User: The target is secondary thiamine-phosphate synthase enzyme, from bacteria.

Target sequence: MQILEIRTTQREELKDITHLISQEIKKQNWQDGILTIFSPHTTGGITINEGADPSVAQDIIKTLKRVIPLNWDYSHLEGNSDAHIKTSLIGSSEQVIVSNGKIMLGTWQKIFFAEFDGPRNRKVWLQFIKN

Starting antibody Fv, numbered sequentially along each chain: VH: EVQLVESGGGLVQPGGSLRLSCAASGFTFISYDMNWVRQAPGKGLEWVSWILRYLNKTYYADSVKGRFTISRDNAKNSLSLQMNSLRDEDTAVYYCARLRHEDDEYGMDVWGQGTTVTVSS VL: DIQMTQSPSSVSASVGDRVTITCRASQGIGLLLAWYQQKPGKAPKFLIYAASNLASGVPSRFSGSGSGTDFTLTISSLQPEDFATYYCLQLGKGPLTFGGGTKVEIK

This is the structural model for those sequences.
């Protein structure tokens, strides 16, 4: 298992981590298999969506803020129930296909760490299962 | 290096007021909840107040509600405790403490060295 | 409010002894319990989070266990630097409450 260290700068953001994952695939010489990308956090998740137009990520964050507001009748003492709910909806992991040392993504796809309770230093766990 | 430094303690008469400050450095202050904890001479630890990083939401021990006000200045990386209507039982060393996130090492992990408040005639 | 009953209030022990300290919560708090060490004239030091996990830099002779209402801190082989007062803290329900403390002193 490999661990990426990332830093988020906003309370809520989709941080493109595709390049960091590609660097790790090259470093570890992972050629062909399945890569699991896991967020070990309860307030940050993993999602694959469009990275070519930044407005898509902006619309995702803006819409989640509206639908699951920070300020509502929650019971959690830490006051971040919205972040926990958003993480549950986005999910904590993704799988990607690695072929000939490359991440197999559609033309517009990027791999994001979805931060809902930042700014923070975060970890992303990578587990490769070779063919 | 992560540090918290309290200041503003001193001698005050019953019914008086005092403002404590806590200067934070070495970490992203806006990302953390902050607490005040006090310890009377020869006694145990007593939680006093908690300020969330969001929504200006605050919590107080029953013994200080209505008399103490916790606040934070994120631009200056500082925490404050305004103490009014002080009583003899408020005599203590006052610590500021950083609270970690629940999905991390949940607890007050960094403490200052404390500032002493003495309420005496 | 959740009351934290900590026992014993003090214990006399020798270097190398196994020391056991307990905290009991008046209501269930799940795993939301921390342990602290405090030496005279010093700020508390973070030992254990989530009932059983060692904080960074804490020696492995310390261990925590329990859930719900009953919690235990154990020092497997007491060292000279472990003579201190120990406190539990519940973070399960506001207001936050500390146990009354356990002073570990040299025999």
């Amino acid at each position: 298992m490999q661990i990426l260290e990332i830093r988020t700068t906003q309370r809520e953001e989709l941080k493109d981590i595709t390049h960091l994952i590609s660097q790790e695939i090259k470093k570890q010489n992972w050629q062909d298999g399945i890569l699991t990308i896991f967020s070990p956090h309860t307030t940050g998740g993993i999602t694959i969506n469009e990275g070519a137009d930044p407005s898509v990520a902006q619309d995702i964050i803006k819409t989640l803020k509206r639908v699951i507001p920070l300020n509502w009748d929650y019971s959690h003492l830490e006051g971040n129930s919205d972040a926990h709910i958003k993480t549950s909806l986005i999910g904590s992991s993704e799988q990607v296909i690695v072929s000939n040392g490359k991440i197999m993504l559609g033309t517009w796809q990027k791999i994001f760490f979805a931060e809902f309770d930042g700014p923070r230093n975060r970890k992303v766990w990578l587990q490769f299962i070779k063919n | 290096e992560v540090q918290l430094v309290e200041s503003g303690g001193g001698l005050v008469q019953p019914g008086g007021s005092l403002r404590l400050s806590c200067a934070a450095s070495g970490f992203t202050f806006i990302s953390y909840d902050m607490n005040w904890v006090r310890q009377a001479p020869g006694k145990g630890l007593e939680w006093v107040s908690w300020i969330l990083r969001y929504l200006n939401k605050t919590y107080y021990a029953d013994s200080v509600k209505g008399r103490f006000t916790i606040s934070r200045d994120n631009a200056k990386n500082s925490l404050s405790l305004q103490m009014n209507s002080l009583r003899d039982e408020d005599t203590a060393v006052y610590y500021c403490a950083r609270l970690r996130h629940e999905d991390d090492e949940y607890g007050m992990d960094v403490w200052g060295q404390g500032t002493t408040v003495t309420v005496s005639s | 409010d959740i009351q934290m009953t900590q026992s014993p209030s003090s214990v006399s022990a020798s270097v190398g002894d196994r020391v056991t300290i307990t905290c009991r919560a008046s209501q269930g708090i799940g795993l939301l319990l921390a342990w602290y060490q405090q030496k005279p004239g010093k700020a508390p030091k973070f030992l254990i989070y989530a009932a059983s996990n060692l904080a960074s830099g804490v020696p492995s002779r310390f261990s925590g266990s329990g859930s719900g209402t009953d919690f235990t801190l154990t020092i497997s082989s007491l060292q000279p630097e472990d003579f201190a007062t120990y406190y539990c803290l519940q973070l399960g329900k506001g207001p936050l409450t500390f146990g009354g403390g356990t002073k570990v002193e040299i025999k």

Model: All structures and binding outcomes here are computed predictions, not measurements.

User: Rate heavy Y54L as positive, negative or null for affinity.

Model: Positive, by prediction, so it becomes the working design. In CDR-H2, heavy Tyr54 hydrogen-bonds to target Arg11 and Asp117 and rests against Arg11 and Leu70. Leucine gives up those bonds, keeps the packing and reaches target Asn80. Heavy His101 now bonds to target Asp117, suggesting that the smaller side chain lets CDR-H3 settle closer.

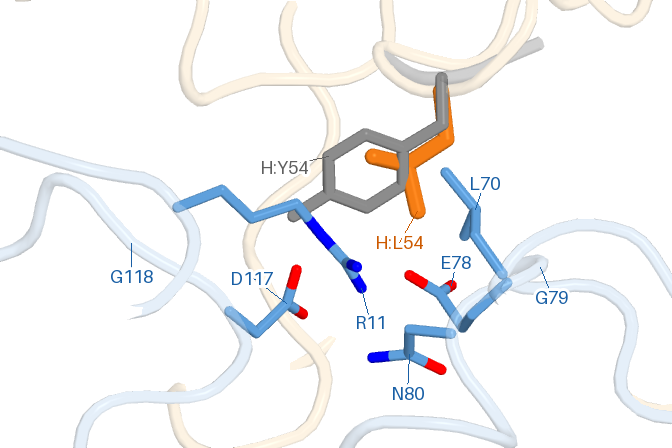
Heavy Y54L near target Arg11, Leu70 and Asp117, with the old side chain gray, the new one orange and target residues blue. Here and below, any dashes link polar atoms that lie close in one sampled model; the discussion ignores those that don't recur across predictions.

User: Does binding get worse or better with heavy S31T and E102D?

Model: Neither, as modelled, so the working design stays. In CDR-H1, heavy Thr31 leans on target Pro119 instead of bonding to its backbone. In CDR-H3, the shorter heavy Asp102 retains hydrogen bonds to target His76, Asn80 and His84, which may be why its reduced packing is tolerated.

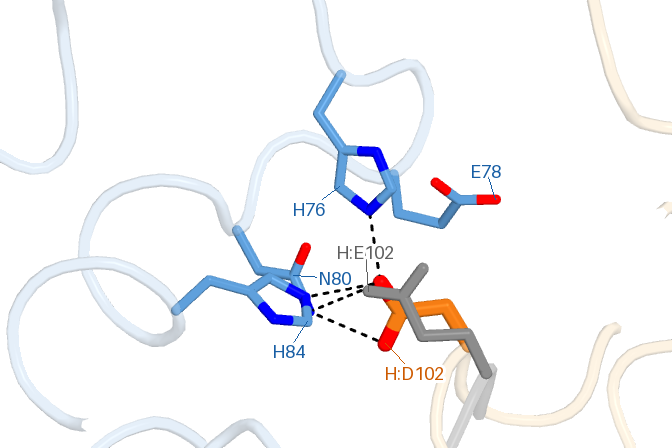
Heavy E102D with target His76, Glu78, Asn80 and His84.

User: Is heavy L99H something I'd regret ordering, binding-wise?

Model: Not really; predicted binding is about unchanged, and the mutation is not kept. Heavy Leu99 in CDR-H3 only grazes target Glu78, and histidine finds no lasting partner, so little seems to be at stake.

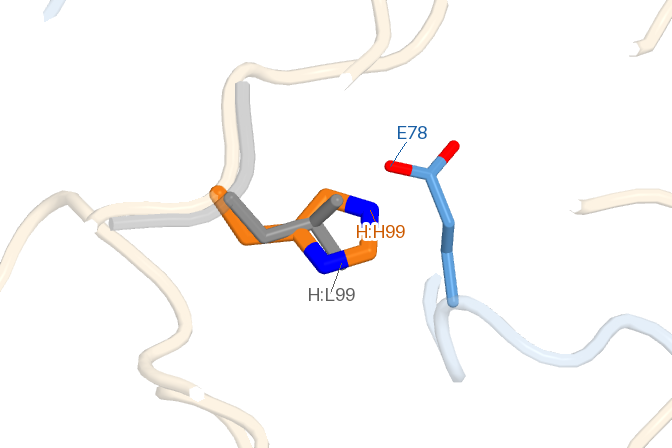
Heavy L99H beside target Glu78.

User: Relative to the working design, is heavy S31N a tighter or a looser binder?

Model: Neither; computed affinity is similar, and the working design stands. Heavy Asn31 lies against target Pro119 without serine's backbone hydrogen bond. As with threonine, that bond appears dispensable, even though a few CDR-H3 contacts also disappear.

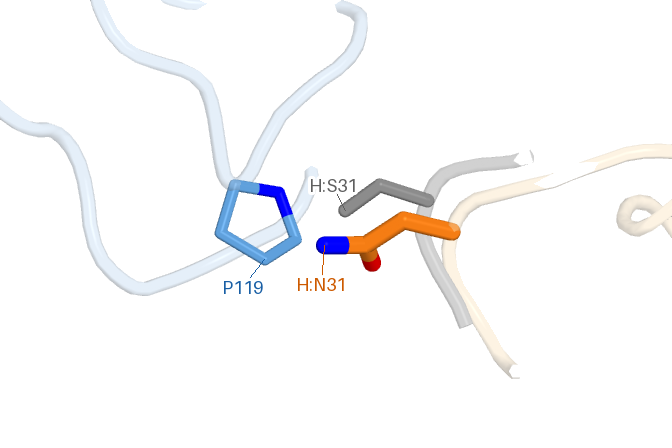
Heavy S31N beside target Pro119.

User: Could heavy L55G give the binder a tighter hold?

Model: No, a far looser hold is predicted, so leucine stays. Heavy Leu55 in CDR-H2 nestles against target Leu70 and Asn71, and with glycine the antibody cannot be placed reliably. Removing the side chain probably costs that packing and may make the loop too flexible.

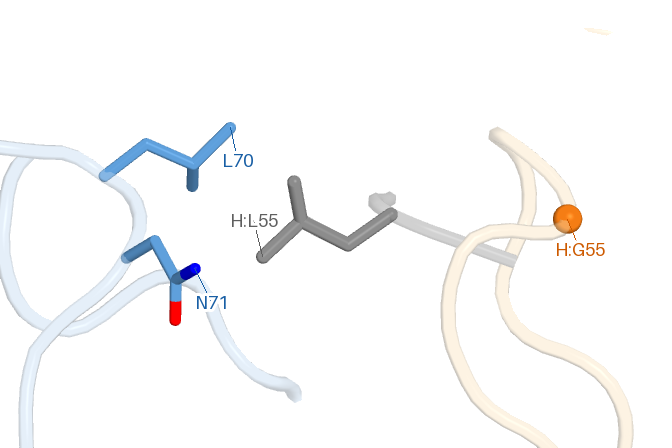
Heavy L55G laid onto the earlier design's pose, with target Leu70 and Asn71.

User: How does heavy H101Q rate for affinity: positive, negative or null?

Model: Strongly negative in the prediction, and it is dropped. Heavy His101 sits against target Thr43 and Arg120 and hydrogen-bonds to Asp117. Glutamine can also donate hydrogen bonds, yet no dependable binding arrangement emerges, so polarity alone seems insufficient here.

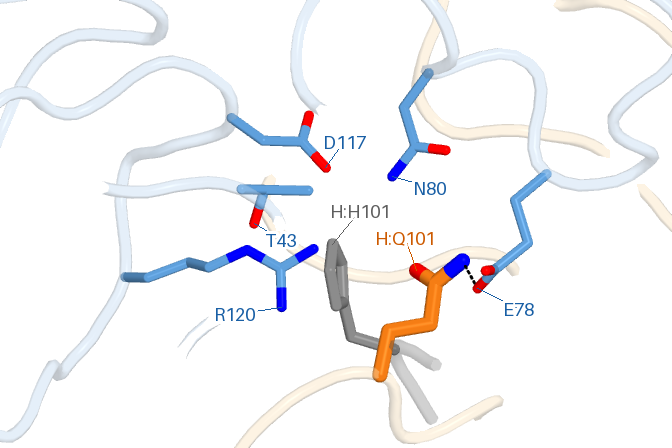
Heavy H101Q with target Thr43, Asp117 and Arg120.

User: Is binding better or worse with heavy W50Y, R53L, H101D and Y106R together?

Model: Much worse, as computed, so none is kept. In the working design, heavy Trp50 covers target Leu77, heavy Arg53 and His101 engage target Asp117, and heavy Tyr106 bonds to target Glu78. The variant has no trustworthy placement. Removing a salt bridge to Asp117 while putting an acid nearby is a plausible cause, but the four mutations cannot be separated.

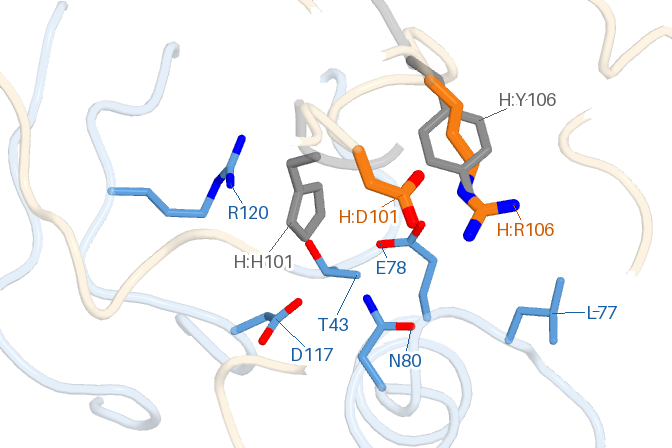
Heavy H101D and Y106R laid onto the earlier design's pose, with target Glu78, Asp117 and Arg120.

User: Would I regret ordering heavy I30S, S31N and H101R with light G94A?

Model: No, binding is expected to improve, and all four enter the working design. Where histidine made a hydrogen bond, heavy Arg101 forms a salt bridge with target Asp117 and bonds to its backbone, while still lying against the like-charged target Arg120. Heavy position 30 has no steady contact either way, heavy Asn31 skims target Pro119, and light position 94 in CDR-L3 still just brushes target Leu77. The salt bridge is an attractive explanation, though no variant isolates it.

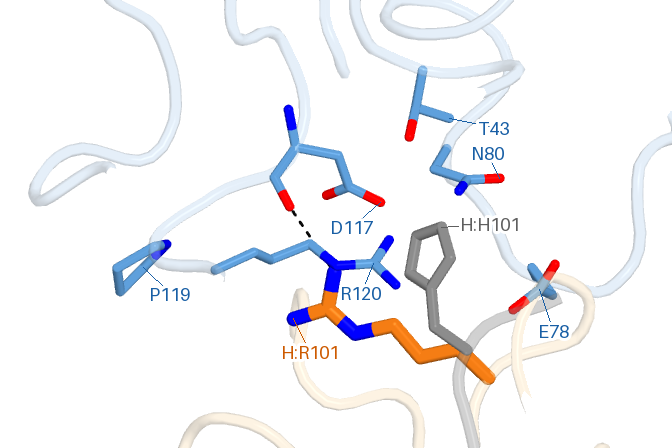
Heavy H101R with target Asp117, Pro119 and Arg120.

User: Does heavy R101W with light K93F bind more tightly or more loosely than that?

Model: Far more loosely, by prediction, so both are discarded. Heavy Trp101 rests on target Glu78 and bonds through its backbone to Arg120, but loses arginine's links to Asp117. Heavy Leu52 also leaves target Glu78, and heavy Tyr59 loses its bond to target Leu77. Light position 93 hardly meets the target either way, so suspicion falls on the tryptophan, without proof.

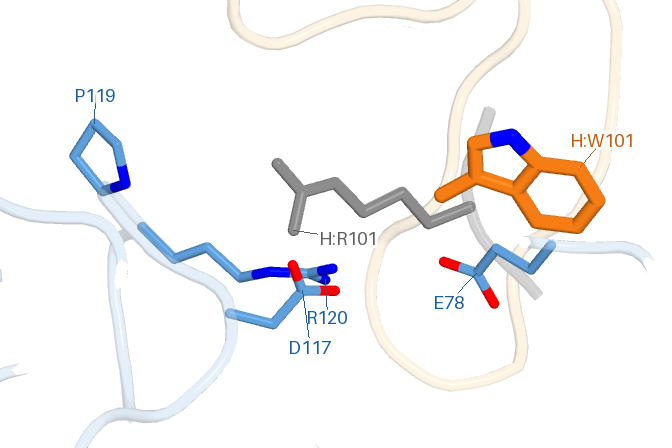
Heavy R101W with target Glu78, Asp117 and Arg120.

User: Could heavy L54N and D103N with light K93L and A94L tighten the hold?

Model: No, the modelled hold is far looser, and the working design stays. Heavy Leu54 had packed against target Arg11 and Asn80, and heavy Asp103 had paired with target Arg120, while both light positions were marginal. No convincing complex forms. Lost nonpolar surface and lost negative charge could both contribute.

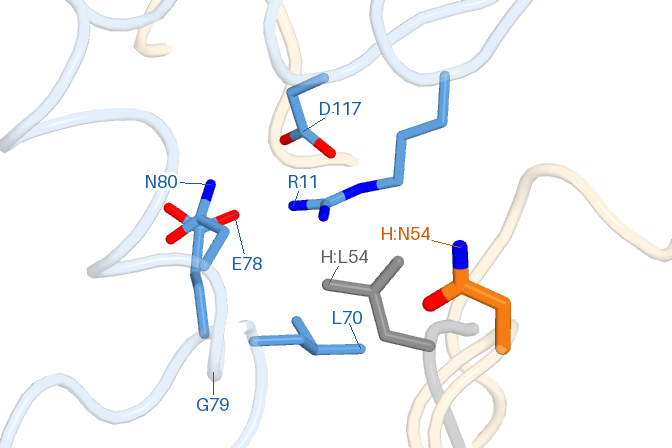
Heavy L54N laid onto the earlier design's pose, with target Arg11, Leu70 and Asn80.

User: Rate heavy N31S, L54Y and R101H with light A94G for affinity.

Model: Strongly negative, as predicted, so these reversions to starting residues are rejected. Heavy Tyr54 touches more of the target, adding Leu70 and Gly79, heavy Ser31 meets target Pro119, and light Gly94 remains peripheral. Heavy His101, however, lacks arginine's bonds to target Asp117. The extra contact apparently does not compensate, though no single reversion can be blamed.

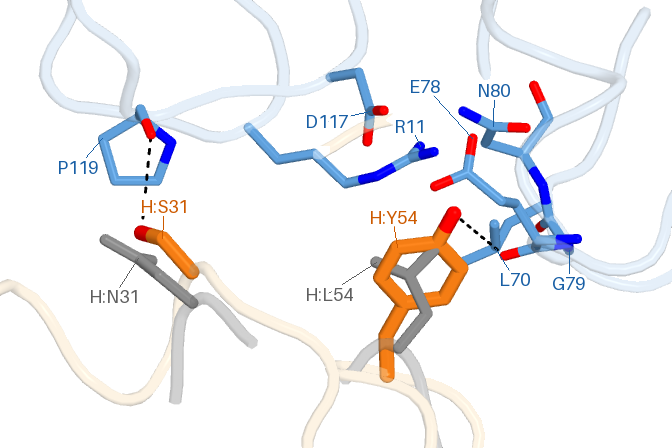
Heavy L54Y and N31S with target Arg11, Leu70, Gly79, Asn80 and Pro119.

User: Does light I29V make binding worse or better?

Model: Neither is expected, and it is set aside. This CDR-L1 position has no lasting target contact with either residue, and valine is only one carbon smaller.

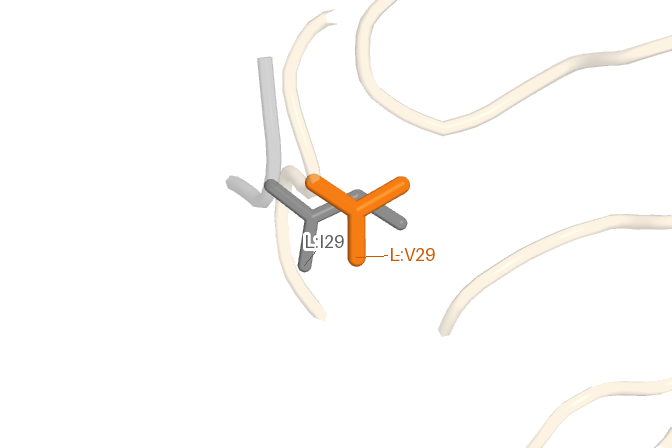
Light I29V, with no target residue close enough to draw.

User: Would I regret heavy N31S, N56D and R101P with light A94G?

Model: Probably; predicted binding gets worse, so nothing carries forward. Heavy Pro101 still touches target Arg120 but cannot form a salt bridge with Asp117. Heavy Asp56 loses asparagine's hydrogen bond to the backbone of target Gly79, while the other two positions remain glancing contacts. Either loss could matter, despite new bonds from heavy Asp103 to target Thr43 and Arg122.

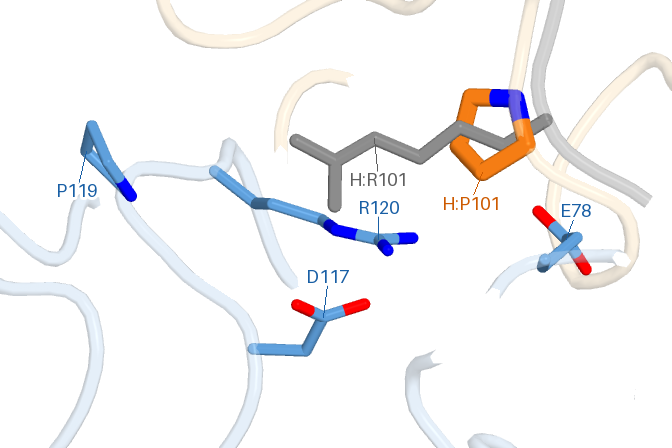
Heavy R101P with target Asp117, Pro119 and Arg120.

User: Is heavy L54F tighter or looser than the working design?

Model: Far looser, as modelled, so leucine remains. Heavy Leu54 fits against target Arg11 and Asn80, whereas the phenylalanine variant cannot be positioned with confidence. The site seems to prefer a branched aliphatic group. Bulk is not the whole explanation, since the larger tyrosine does find a pose.

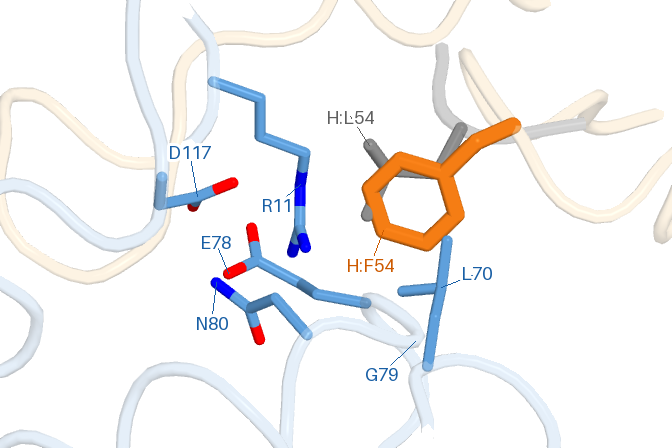
Heavy L54F with target Arg11, Leu70 and Asn80.

User: Could heavy R100G with light I29V give a tighter hold?

Model: Yes, a tighter hold is predicted, and both join the working design. Neither position steadily touches the target before or after, so direct contacts do not explain the gain. Light I29V alone made little difference, which points to heavy R100G or the combination. Glycine may let CDR-H3 adopt a more suitable shape.

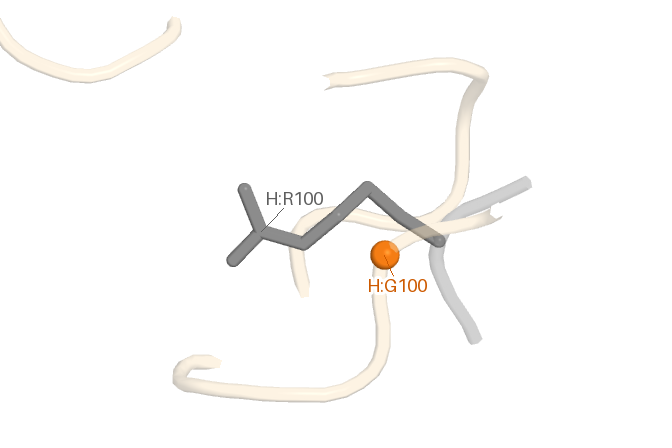
Heavy R100G, with no target residue near enough to show.

User: Positive, negative or null for affinity: heavy N31S, D33N, L52N and E105P?

Model: Negative, by prediction, and the variant is not adopted. Heavy Ser31 loses asparagine's bond to the backbone of target Pro119. Heavy Asn52 trades leucine's packing against target Glu78 for a bond to its backbone, heavy Asn33 only skims that residue, and heavy position 105 has no steady contact. Heavy Leu54 and Leu55 also slip off target Leu70, so lost packing may outweigh the added hydrogen bonding.

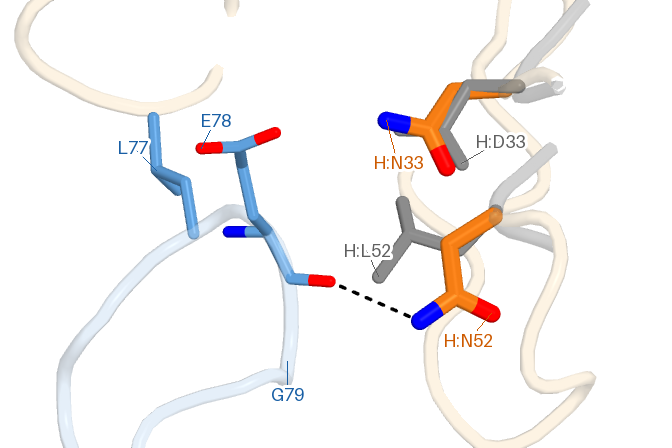
Heavy L52N and D33N with target Leu77, Glu78 and Gly79.

User: Which design is best overall?

Model: The one carrying heavy I30S, S31N, Y54L, R100G and H101R with light I29V and G94A. It is predicted to bind far better than the start, with moderate confidence in its interface.

Final sequence: VH: EVQLVESGGGLVQPGGSLRLSCAASGFTFSNYDMNWVRQAPGKGLEWVSWILRLLNKTYYADSVKGRFTISRDNAKNSLSLQMNSLRDEDTAVYYCARLGREDDEYGMDVWGQGTTVTVSS VL: DIQMTQSPSSVSASVGDRVTITCRASQGVGLLLAWYQQKPGKAPKFLIYAASNLASGVPSRFSGSGSGTDFTLTISSLQPEDFATYYCLQLGKAPLTFGGGTKVEIK

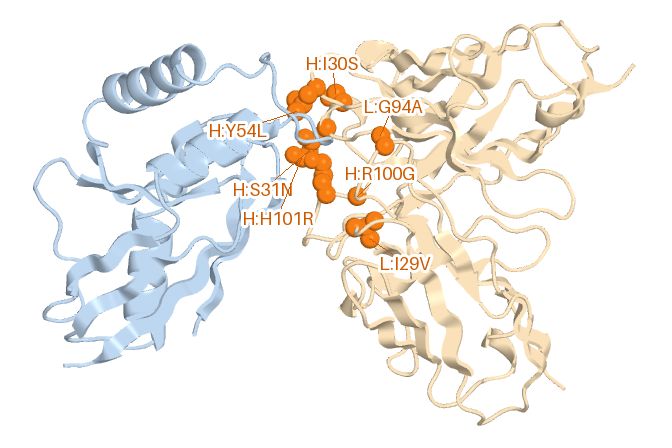
The whole final complex, with the target pale blue, the binder pale orange and side chains that differ from the start as orange spheres.

User: What does this target want from a binder?

Model: The predictions favor an interface carried by CDR-H2 and CDR-H3. Positive side chains, heavy Arg53 and Arg101, pair with target Asp117. Aliphatic ones, heavy Leu54 and Leu55, cover the patch around target Arg11, Leu70, Asn71 and Asn80. Aromatic heavy Trp50 and Tyr59 meet target Leu77, while heavy Leu52 and Tyr106 lie against target Glu78. Heavy Glu102 ends up paired with target Arg7, although its partners vary between designs. Several of these preferences rest on contacts or combined mutations alone.

Heavy position 31 appears to accept several small polar residues, and glycine is favored at heavy 100, at least alongside light Val29. The clearest things to avoid are phenylalanine at heavy 54, glycine at heavy 55 and glutamine at heavy 101. Combinations that put asparagine at heavy 52 or 54, or aspartate, tryptophan or proline at heavy 101, are also predicted to weaken binding.